# An antibody Fv against a PadR family transcriptional regulator

A loop glutamate stood out in the arginine-rich site on this target, a bacterial PadR family transcriptional regulator. The antibody's heavy chain faced that glutamate and the neighbouring strands, while its light chain lay mainly against helices.

Target sequence: MPRSRLGELEEQVLLTVLRLGGESYAVPVARELGRLTAREVSPATAYMVLRRLEGRGLLVSSVGTPAPERGGRPRRFYRVVDEQALPALRESRNAMLALWDGLEARLGPS

Starting design: VH: EVQLVQSGAEVKKPGSSVKVSCKASGGIFSLSKISWVRQAPGQGLEWMGVINVIFRTTNYAQKFQGRVTITADESTSTAYMELSSLRSEDTAVYYCARTGEDLTPGTLLYWGQGTLVTVSS VL: NFMLTQPHSVSESPGKTVTISCTRSSGNIGSLYVQWYQQRPGSAPTTVIYENSKRPSGVPDRFSGSIDSSSNSASLTISGLKTEDEADYYCQSLDVKTYSVVFGGGTKLTVL

This is the structural model for those sequences.
Amino acid sequence: MPRSRLGELEEQVLLTVLRLGGESYAVPVARELGRLTAREVSPATAYMVLRRLEGRGLLVSSVGTPAPERGGRPRRFYRVVDEQALPALRESRNAMLALWDGLEARLGPS
Amino acid sequence: EVQLVQSGAEVKKPGSSVKVSCKASGGIFSLSKISWVRQAPGQGLEWMGVINVIFRTTNYAQKFQGRVTITADESTSTAYMELSSLRSEDTAVYYCARTGEDLTPGTLLYWGQGTLVTVSS
Amino acid sequence: NFMLTQPHSVSESPGKTVTISCTRSSGNIGSLYVQWYQQRPGSAPTTVIYENSKRPSGVPDRFSGSIDSSSNSASLTISGLKTEDEADYYCQSLDVKTYSVVFGGGTKLTVL
């Protein structure tokens, strides 16, 4: 049984959580991913992908406790499970590097 | 607005321990990360470690690994830093600092007033 | 790990503009978020810039932050310099390799 590969957005969200300190929730993930990829990413999209990654065992989550007096909404925070996530990311990176091998010079300067 | 109030100055003997408190108000304590930073006289800022309250996880600077313990009490919205086996070079002002809820990690947006710990014979 | 290098001191006259640099020793500065802290003598640090260029509430707009990829550095610029700006300034970022906070060595700003 081979591990199913990370989808492009799954890889991007997982890397974004790692860049944010290995723990985050949908809003900062959407903001940072959008910033780094120069595209719009909604918190709803980020949340959907975070849930999918959790279902694959690559993240765990916990609900933050709101202040009682404020009636605040719980936030679901996600933390990367390094033991599962880092090998999946390494596999994805290595496959991409193999595809790029020998092609960088054809792109020219950025 | 977020405010961090630290415990008062302490004078300690070498070989003892100190535990500094940092009481937070404003914001949501259970969603915060609290860092501890110290500053020896005439020196720069030195990060000691952080606690993530939601996951109850800590990360310590290698220099302090084994001597520092950072904890939090959600019921009192208070973080603690305990430094053991004190030496004279641990004389410093100890600050707590907190990230904002929606900011990138490592952003030390709110600072406590500092706690002077003097280690002398 | 990387280091953040700042000049030890800078000075400038009231009303002028000063720029304090913060150079990353290895890796790309553009992948970091850089914070800047002001510390007046005897006081706790306060945050004047976060996430490269954003100002907390209460920080005047004469404080600005920027990133320069070509020199691999961040900069804090203070225009309209006032005597009250005389302080130590620290840059800071996060090392994602270890999740450790990295501070620059600090820069003493003197307003002559």
């Amino acid at each position: 049984m081979p591990r199913s590969r990370l989808g492009e957005l799954e890889e991007q969200v997982l890397l974004t959580v790692l860049r944010l300190g290995g723990e985050s929730y949908a809003v900062p993930v959407a903001r940072e991913l959008g910033r780094l990829t120069a595209r719009e990413v909604s918190p709803a999209t980020a949340y959907m992908v975070l849930r999918r990654l959790e279902g694959r065992g690559l993240l765990v989550s916990s609900v933050g406790t709101p202040a009682p007096e404020r009636g605040g909404r719980p936030r679901r925070f996600y933390r990367v499970v390094d033991e599962q996530a880092l090998p999946a990311l390494r596999e994805s990176r290595n496959a991409m590097l193999a595809l790029w091998d020998g092609l960088e010079a054809r792109l020219g300067p950025s | 607005e977020v405010q961090l109030v630290q415990s008062g100055a302490e004078v300690k003997k070498p070989g003892s321990s100190v535990k500094v408190s940092c009481k937070a108000s404003g914001g949501i304590f259970s969603l915060s990360k609290i860092s501890w930073v110290r500053q020896a006289p005439g020196q720069g800022l030195e990060w000691m470690g952080v606690i993530n309250v939601i996951f109850r996880t800590t990360n310590y600077a290698q220099k302090f690994q084994g001597r520092v313990t950072i904890t939090a009490d959600e019921s009192t919205s208070t973080a603690y830093m305990e430094l053991s086996s004190l030496r004279s070079e641990d004389t410093a002002v100890y600050y707590c600092a907190r990230t904002g809820e929606d900011l990138t990690p490592g952003t030390l947006l709110y600072w406590g007033q500092g706690t002077l710990v003097t280690v002398s014979s | 790990n990387f280091m953040l290098t700042q000049p030890h001191s800078v000075s400038e006259s009231p009303g002028k503009t000063v720029t304090i640099s913060c150079t990353r020793s290895s890796g790309n500065i553009g992948s970091l978020y850089v914070q800047w802290y002001q510390q007046r003598p005897g006081s706790a640090p306060t945050t004047v810039i976060y996430e490269n260029s954003k100002r907390p509430s209460g920080v005047p707009d004469r404080f600005s932050g920027s990133i320069d990829s070509s020199s691999n550095s961040a900069s804090l610029t203070i225009s309209g310099l006032k005597t009250e700006d005389e302080a130590d300034y620290y840059c800071q970022s996060l090392d994602v390799k270890t999740y450790s906070v990295v501070f620059g060595g600090g820069t003493k700003l003197t307003v002559l």

All structures were predicted and all outcomes came from comparing modelled interfaces, so nothing here was measured. Each trial altered the template, meaning the best design up to that point. Numbering runs sequentially along each chain rather than by an antibody scheme, and residues without a chain label belong to the target.

## CDR-H1 and the target's G64 to R70 loop

Trial 1 introduced heavy-chain L31->E, and the predicted verdict for binding was a large improvement. The leucine had only rested against G64. Glutamate kept that contact, reached F77, hydrogen-bonded to the T65 backbone and formed a salt bridge with R70, while heavy-chain S30 also bonded to T65. An acid probably suited this loop's accessible backbone and positive charge, and the substitution entered the template.

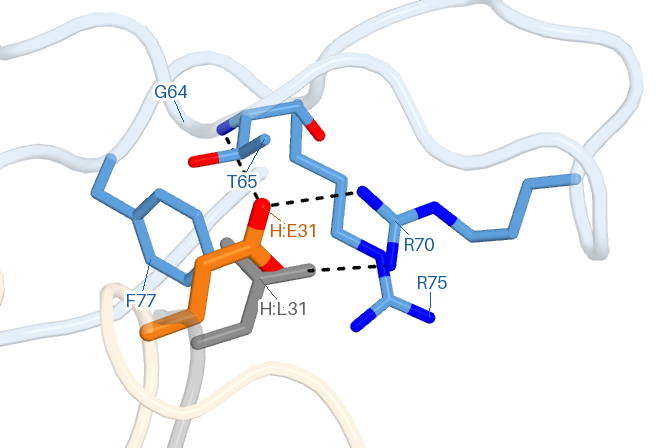
Heavy-chain L31->E, with the old side chain gray, the new one orange, and target G64, T65, R70, R75 and F77 blue. These views use one predicted model apiece and draw its polar contacts as dashes; the text goes by what most predictions agree on, which may be fewer bonds.

In trial 2, the modelled interface after heavy-chain I28->S and E31->L was plausibly far less stable. Serine traded a contact with A67 for P66 and a bond to the T65 backbone. The restored leucine lay along the loop without the glutamate's hydrogen bond or salt bridge. Undoing trial 1 probably explained much of the loss, although the serine was never tested alone.

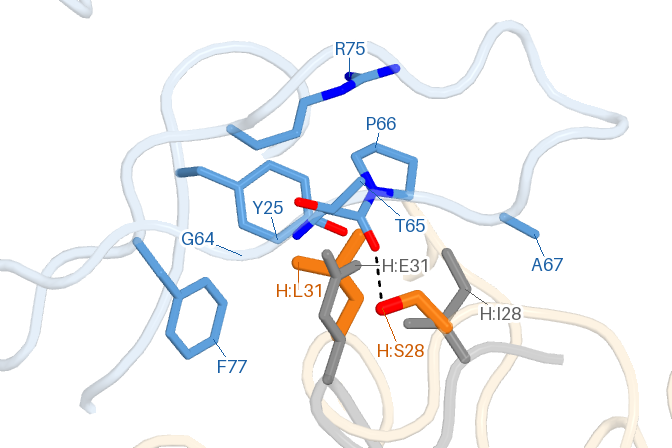
Heavy-chain E31->L and I28->S, with target G64, T65, P66, A67 and F77.

## CDR-H2, CDR-H3 and the light-chain edge

Heavy-chain F55->K, in trial 3, appeared to impair predicted binding severely. The CDR-H2 phenylalanine had nestled against E23 and the strand residues S61, S62, F77, Y78 and R79. Lysine formed a salt bridge with E23 but gave up the strand packing and brought a positive charge near R79. Heavy-chain K33 and N52 also lost their bonds to E23. The new ion pair was apparently a poor exchange for the ring.

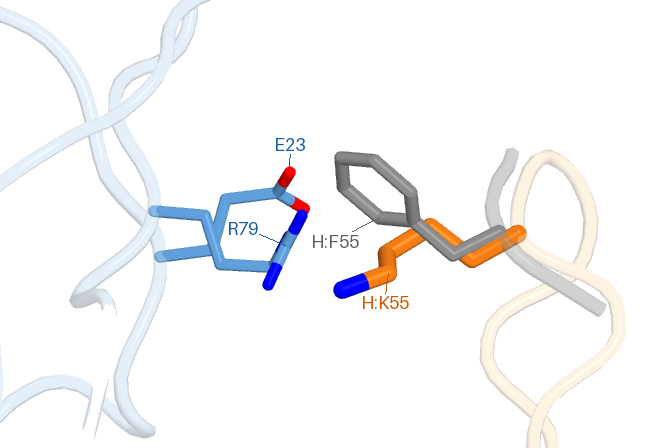
Heavy-chain F55->K near target E23 and R79, with the old binder laid onto the new pose.

In trial 4, the light-chain Y33->T form was predicted to perform on a par with the template, which stayed unchanged. The CDR-L1 tyrosine had hydrogen-bonded to E32 and R35 on a target helix, whereas the shorter threonine made no lasting contact. Those bonds seemed to add little, perhaps because water could replace them.

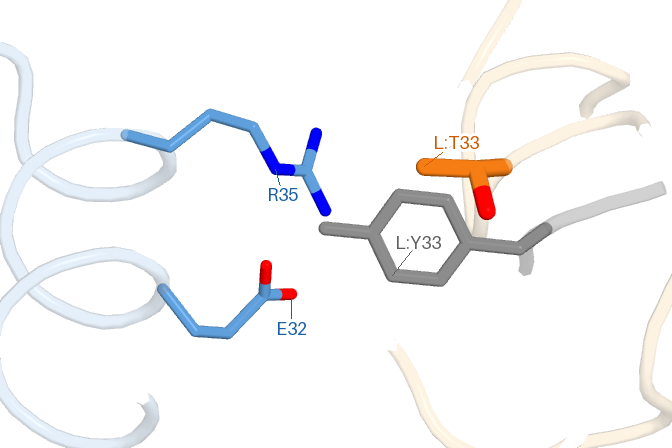
Light-chain Y33->T, with target E32 and R35.

When trial 5 combined heavy-chain F55->Q and P105->L, the computed verdict was impaired binding. Glutamine touched E23 and hydrogen-bonded to R79 but left the rest of the strand patch. In CDR-H3, leucine kept the proline's contact with G21 and replaced its packing against L20 with a bond between backbones. Losing the ring was a likely cost, though the two effects could not be separated.

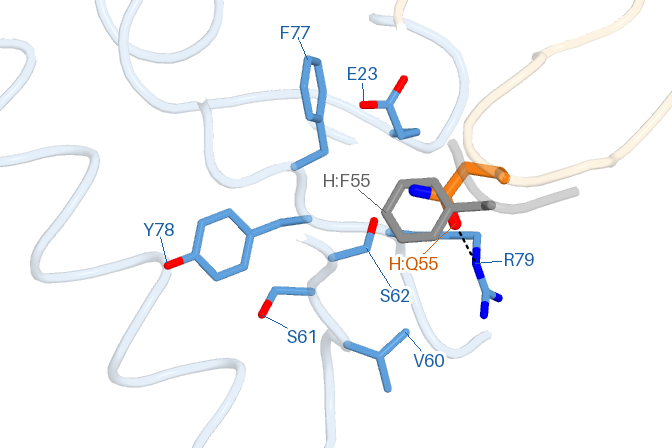
Heavy-chain F55->Q, with target E23, S62, F77, Y78 and R79.

After heavy-chain L103->G and light-chain L32->S in trial 6, the modelled interface was plausibly as stable as before. Neither leucine had held a steady contact, and the glycine and serine merely grazed Y25 and R35, respectively. Both positions looked peripheral, and the pair was not adopted.

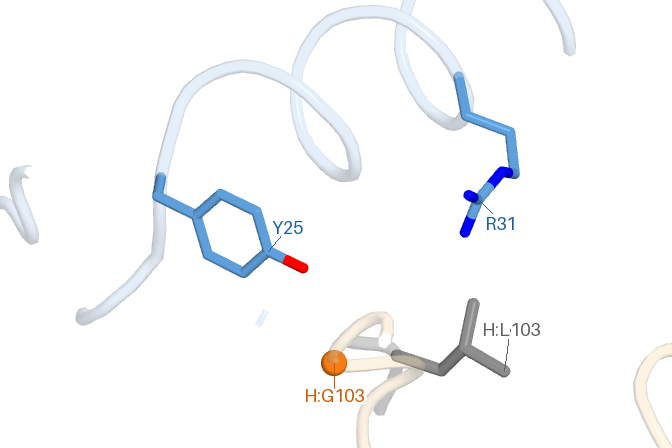
Heavy-chain L103->G, with target Y25 and R31.

Heavy-chain T57->K with light-chain Y99->W, in trial 7, appeared to leave predicted binding about the same. Threonine had hydrogen-bonded to E23 and leaned on R79, while lysine only brushed G21 and R79. In CDR-L3, tryptophan reproduced the tyrosine's bond to the L18 backbone and its packing against L18, G21 and G22, suggesting that either aromatic donor could fit. Neither substitution was kept.

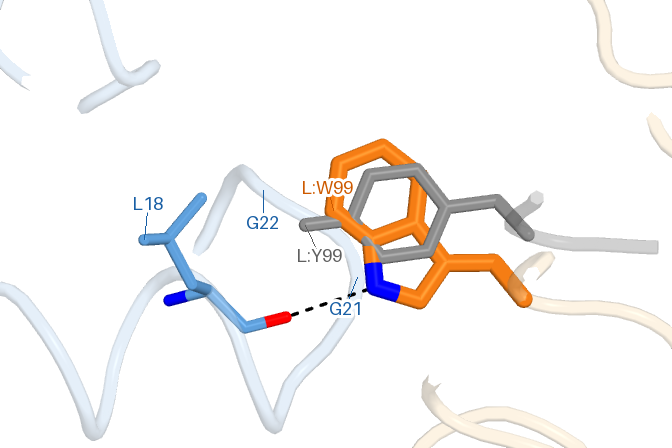
Light-chain Y99->W, with target L18, G21 and G22.

## Around target E23 and the strands

In trial 8, the form carrying heavy-chain F55->R and D102->Y was predicted to perform far worse than the template. Like lysine, arginine paired with E23, sat near the like-charged R79 and abandoned the strand packing. In CDR-H3, tyrosine lay against Y25 but lacked the aspartate's hydrogen bond to it and salt bridge with R75. Either change could have contributed.

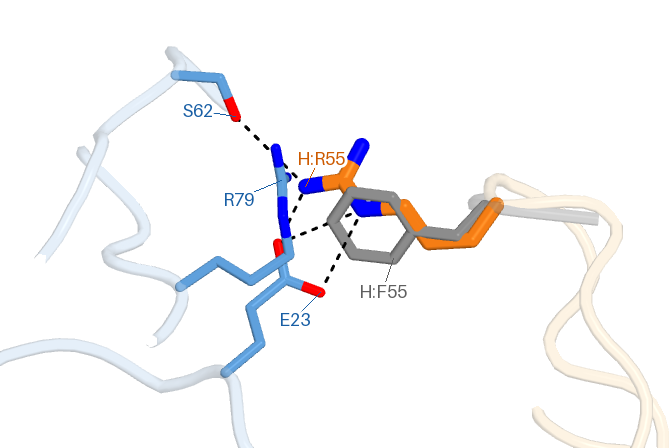
Heavy-chain F55->R near target E23, S62 and R79, with the old binder laid onto the new pose.

Trial 9 introduced heavy-chain F55->Y alone, and the predicted verdict for binding was a large impairment. Tyrosine still touched E23 and R79 but lost S61, S62, F77 and Y78, and heavy-chain I54 came away from S62. The added hydroxyl may have kept the ring from seating against the strands, so being aromatic was apparently not enough.

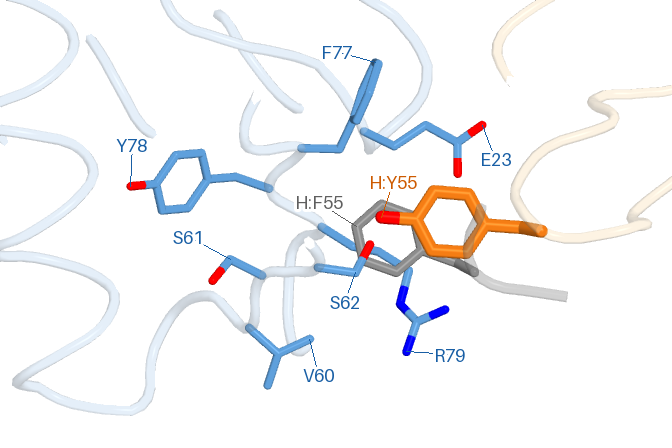
Heavy-chain F55->Y, with target E23, S61, S62, F77, Y78 and R79.

The modelled interface after heavy-chain N52->D, in trial 10, was plausibly much less stable. Asparagine had hydrogen-bonded to E23. Aspartate, similar in shape, stayed in contact but offered a negative charge in place of the amide donor. Turning a hydrogen bond into repulsion between acids was the likely cause.

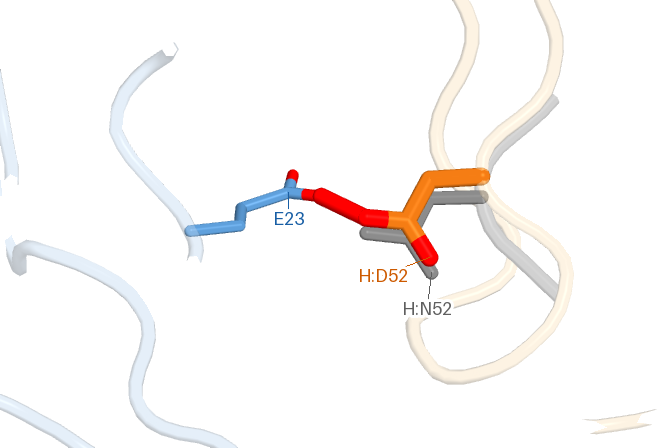
Heavy-chain N52->D, with target E23.

In trial 11, heavy-chain K33->G and I54->H together appeared to have no real effect on predicted binding. Glycine removed the lysine's salt bridge with E23. Histidine kept the isoleucine's contact with F77 and turned its packing against S62 into a hydrogen bond. The salt bridge may have been dispensable, or the histidine may have compensated. The template was retained.

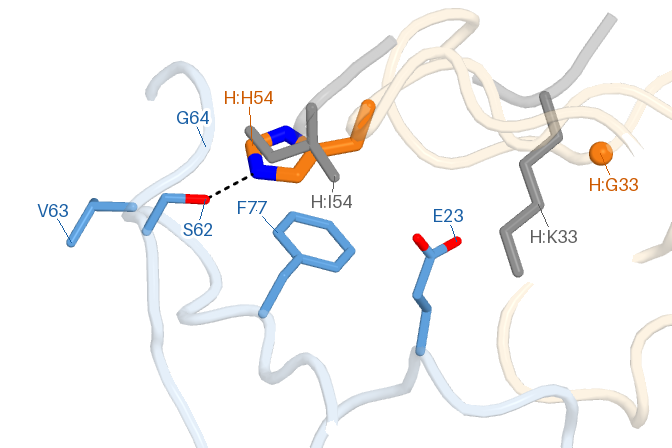
Heavy-chain I54->H and K33->G, with target E23, S62, V63, G64 and F77.

The heavy-chain F55->D form of trial 12 was computed to perform worse than the template. Aspartate lost all of the ring's packing and placed a negative charge beside E23, again pointing to a need to cover the strand patch. The contacts did not explain why it cost less than tyrosine or lysine.

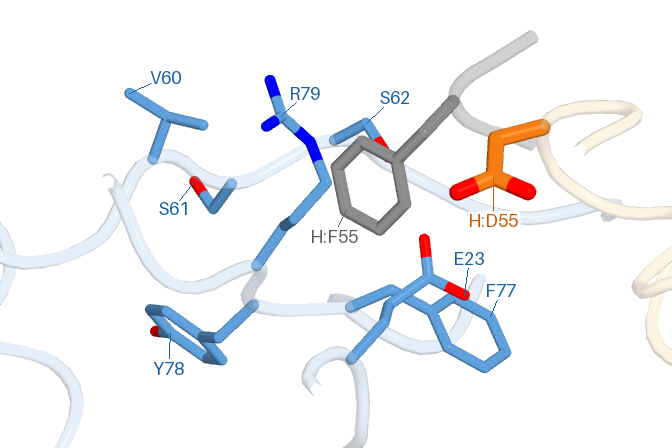
Heavy-chain F55->D, with target E23, S62, F77, Y78 and R79.

## Both chains along target R19 to Y25

When trial 13 introduced heavy-chain T57->S and light-chain L32->S, the predicted verdict for binding was improvement. The heavy-chain serine kept the threonine's hydrogen bond to E23 but no longer touched R79. The light-chain serine grazed R35, where leucine had made no steady contact. Elsewhere, heavy-chain D102 gained a backbone bond to Y25 and contact with V27, while heavy-chain K33 lost its salt bridge. Smaller side chains may have let the loops settle differently, but neither substitution was tested alone. Both entered the template.

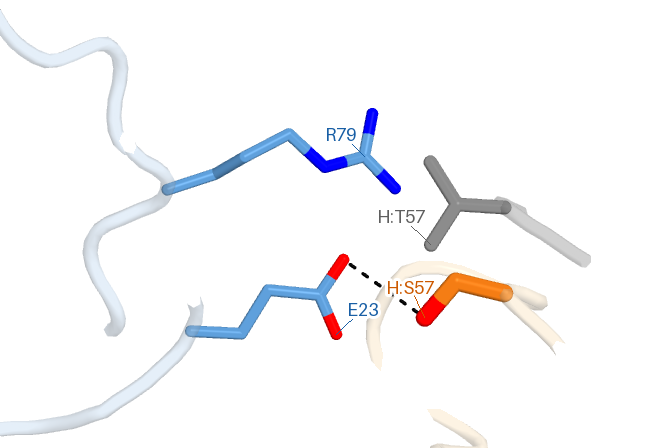
Heavy-chain T57->S, with target E23 and R79.

In trial 14, the modelled interface after light-chain L94->Y was plausibly more stable. The CDR-L3 leucine had only skimmed R19, and tyrosine made similarly faint contact with R19 and G21. These contacts did not explain the gain. The substitution was carried forward.

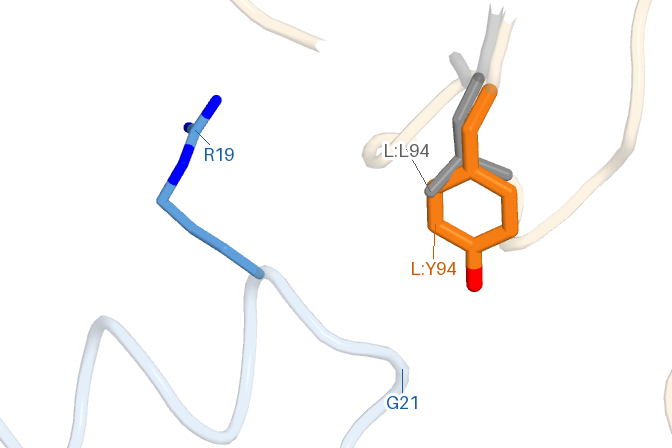
Light-chain L94->Y, with target R19 and G21.

Heavy-chain F55->Y and D102->S, in trial 15, appeared to impair predicted binding greatly. Tyrosine this time touched F77 and bonded to its backbone, yet still missed S62 and Y78. Serine lost the aspartate's hydrogen bonds to Y25 and R31, its packing against Y25 and V27, and its salt bridge with R75. The tyrosine alone had been costly in trial 9, so the serine's share remained uncertain.

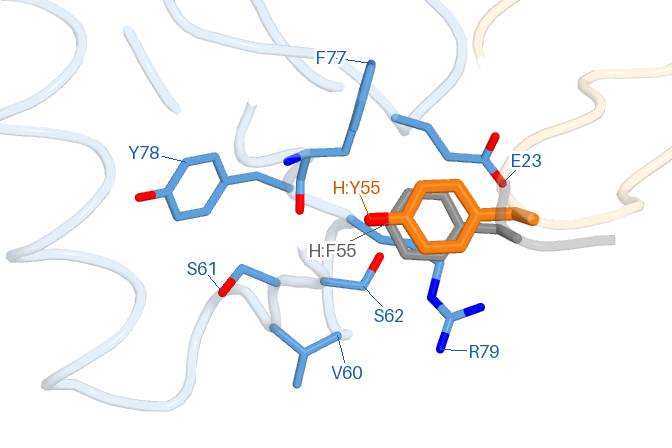
Heavy-chain F55->Y, with target E23, S62, F77, Y78 and R79.

## The whole interface

The best design in the series was the trial 14 variant, predicted to bind far better than the start. It carried heavy-chain L31->E and T57->S with light-chain L32->S and L94->Y, and its interface was modelled with confidence.

Final design: VH: EVQLVQSGAEVKKPGSSVKVSCKASGGIFSESKISWVRQAPGQGLEWMGVINVIFRSTNYAQKFQGRVTITADESTSTAYMELSSLRSEDTAVYYCARTGEDLTPGTLLYWGQGTLVTVSS VL: NFMLTQPHSVSESPGKTVTISCTRSSGNIGSSYVQWYQQRPGSAPTTVIYENSKRPSGVPDRFSGSIDSSSNSASLTISGLKTEDEADYYCQSYDVKTYSVVFGGGTKLTVL

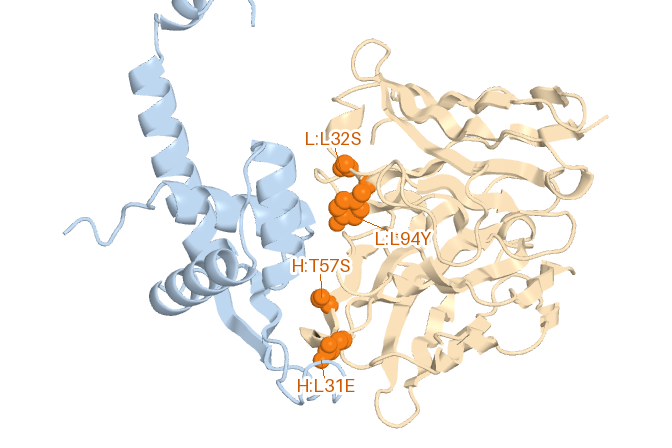
The final complex, with the target pale blue, the binder pale orange and side chains that differ from the start as orange spheres.

The predictions favored an interface carried chiefly by the heavy chain. They preferred phenylalanine at heavy-chain 55 against S62, F77, Y78 and R79, glutamate at heavy-chain 31 toward T65, R70 and R75, and a neutral hydrogen-bond donor, asparagine, at heavy-chain 52 beside E23. Aspartate at heavy-chain 102 looked worth keeping for Y25 and R75, although it was never changed alone. Serines at heavy-chain 57 and light-chain 32 were favored as a pair, and tyrosine was preferred to leucine at light-chain 94.

The models argued against leucine at heavy-chain 31, an acid at heavy-chain 52 next to E23, and every replacement tried for heavy-chain F55, even the closely related tyrosine.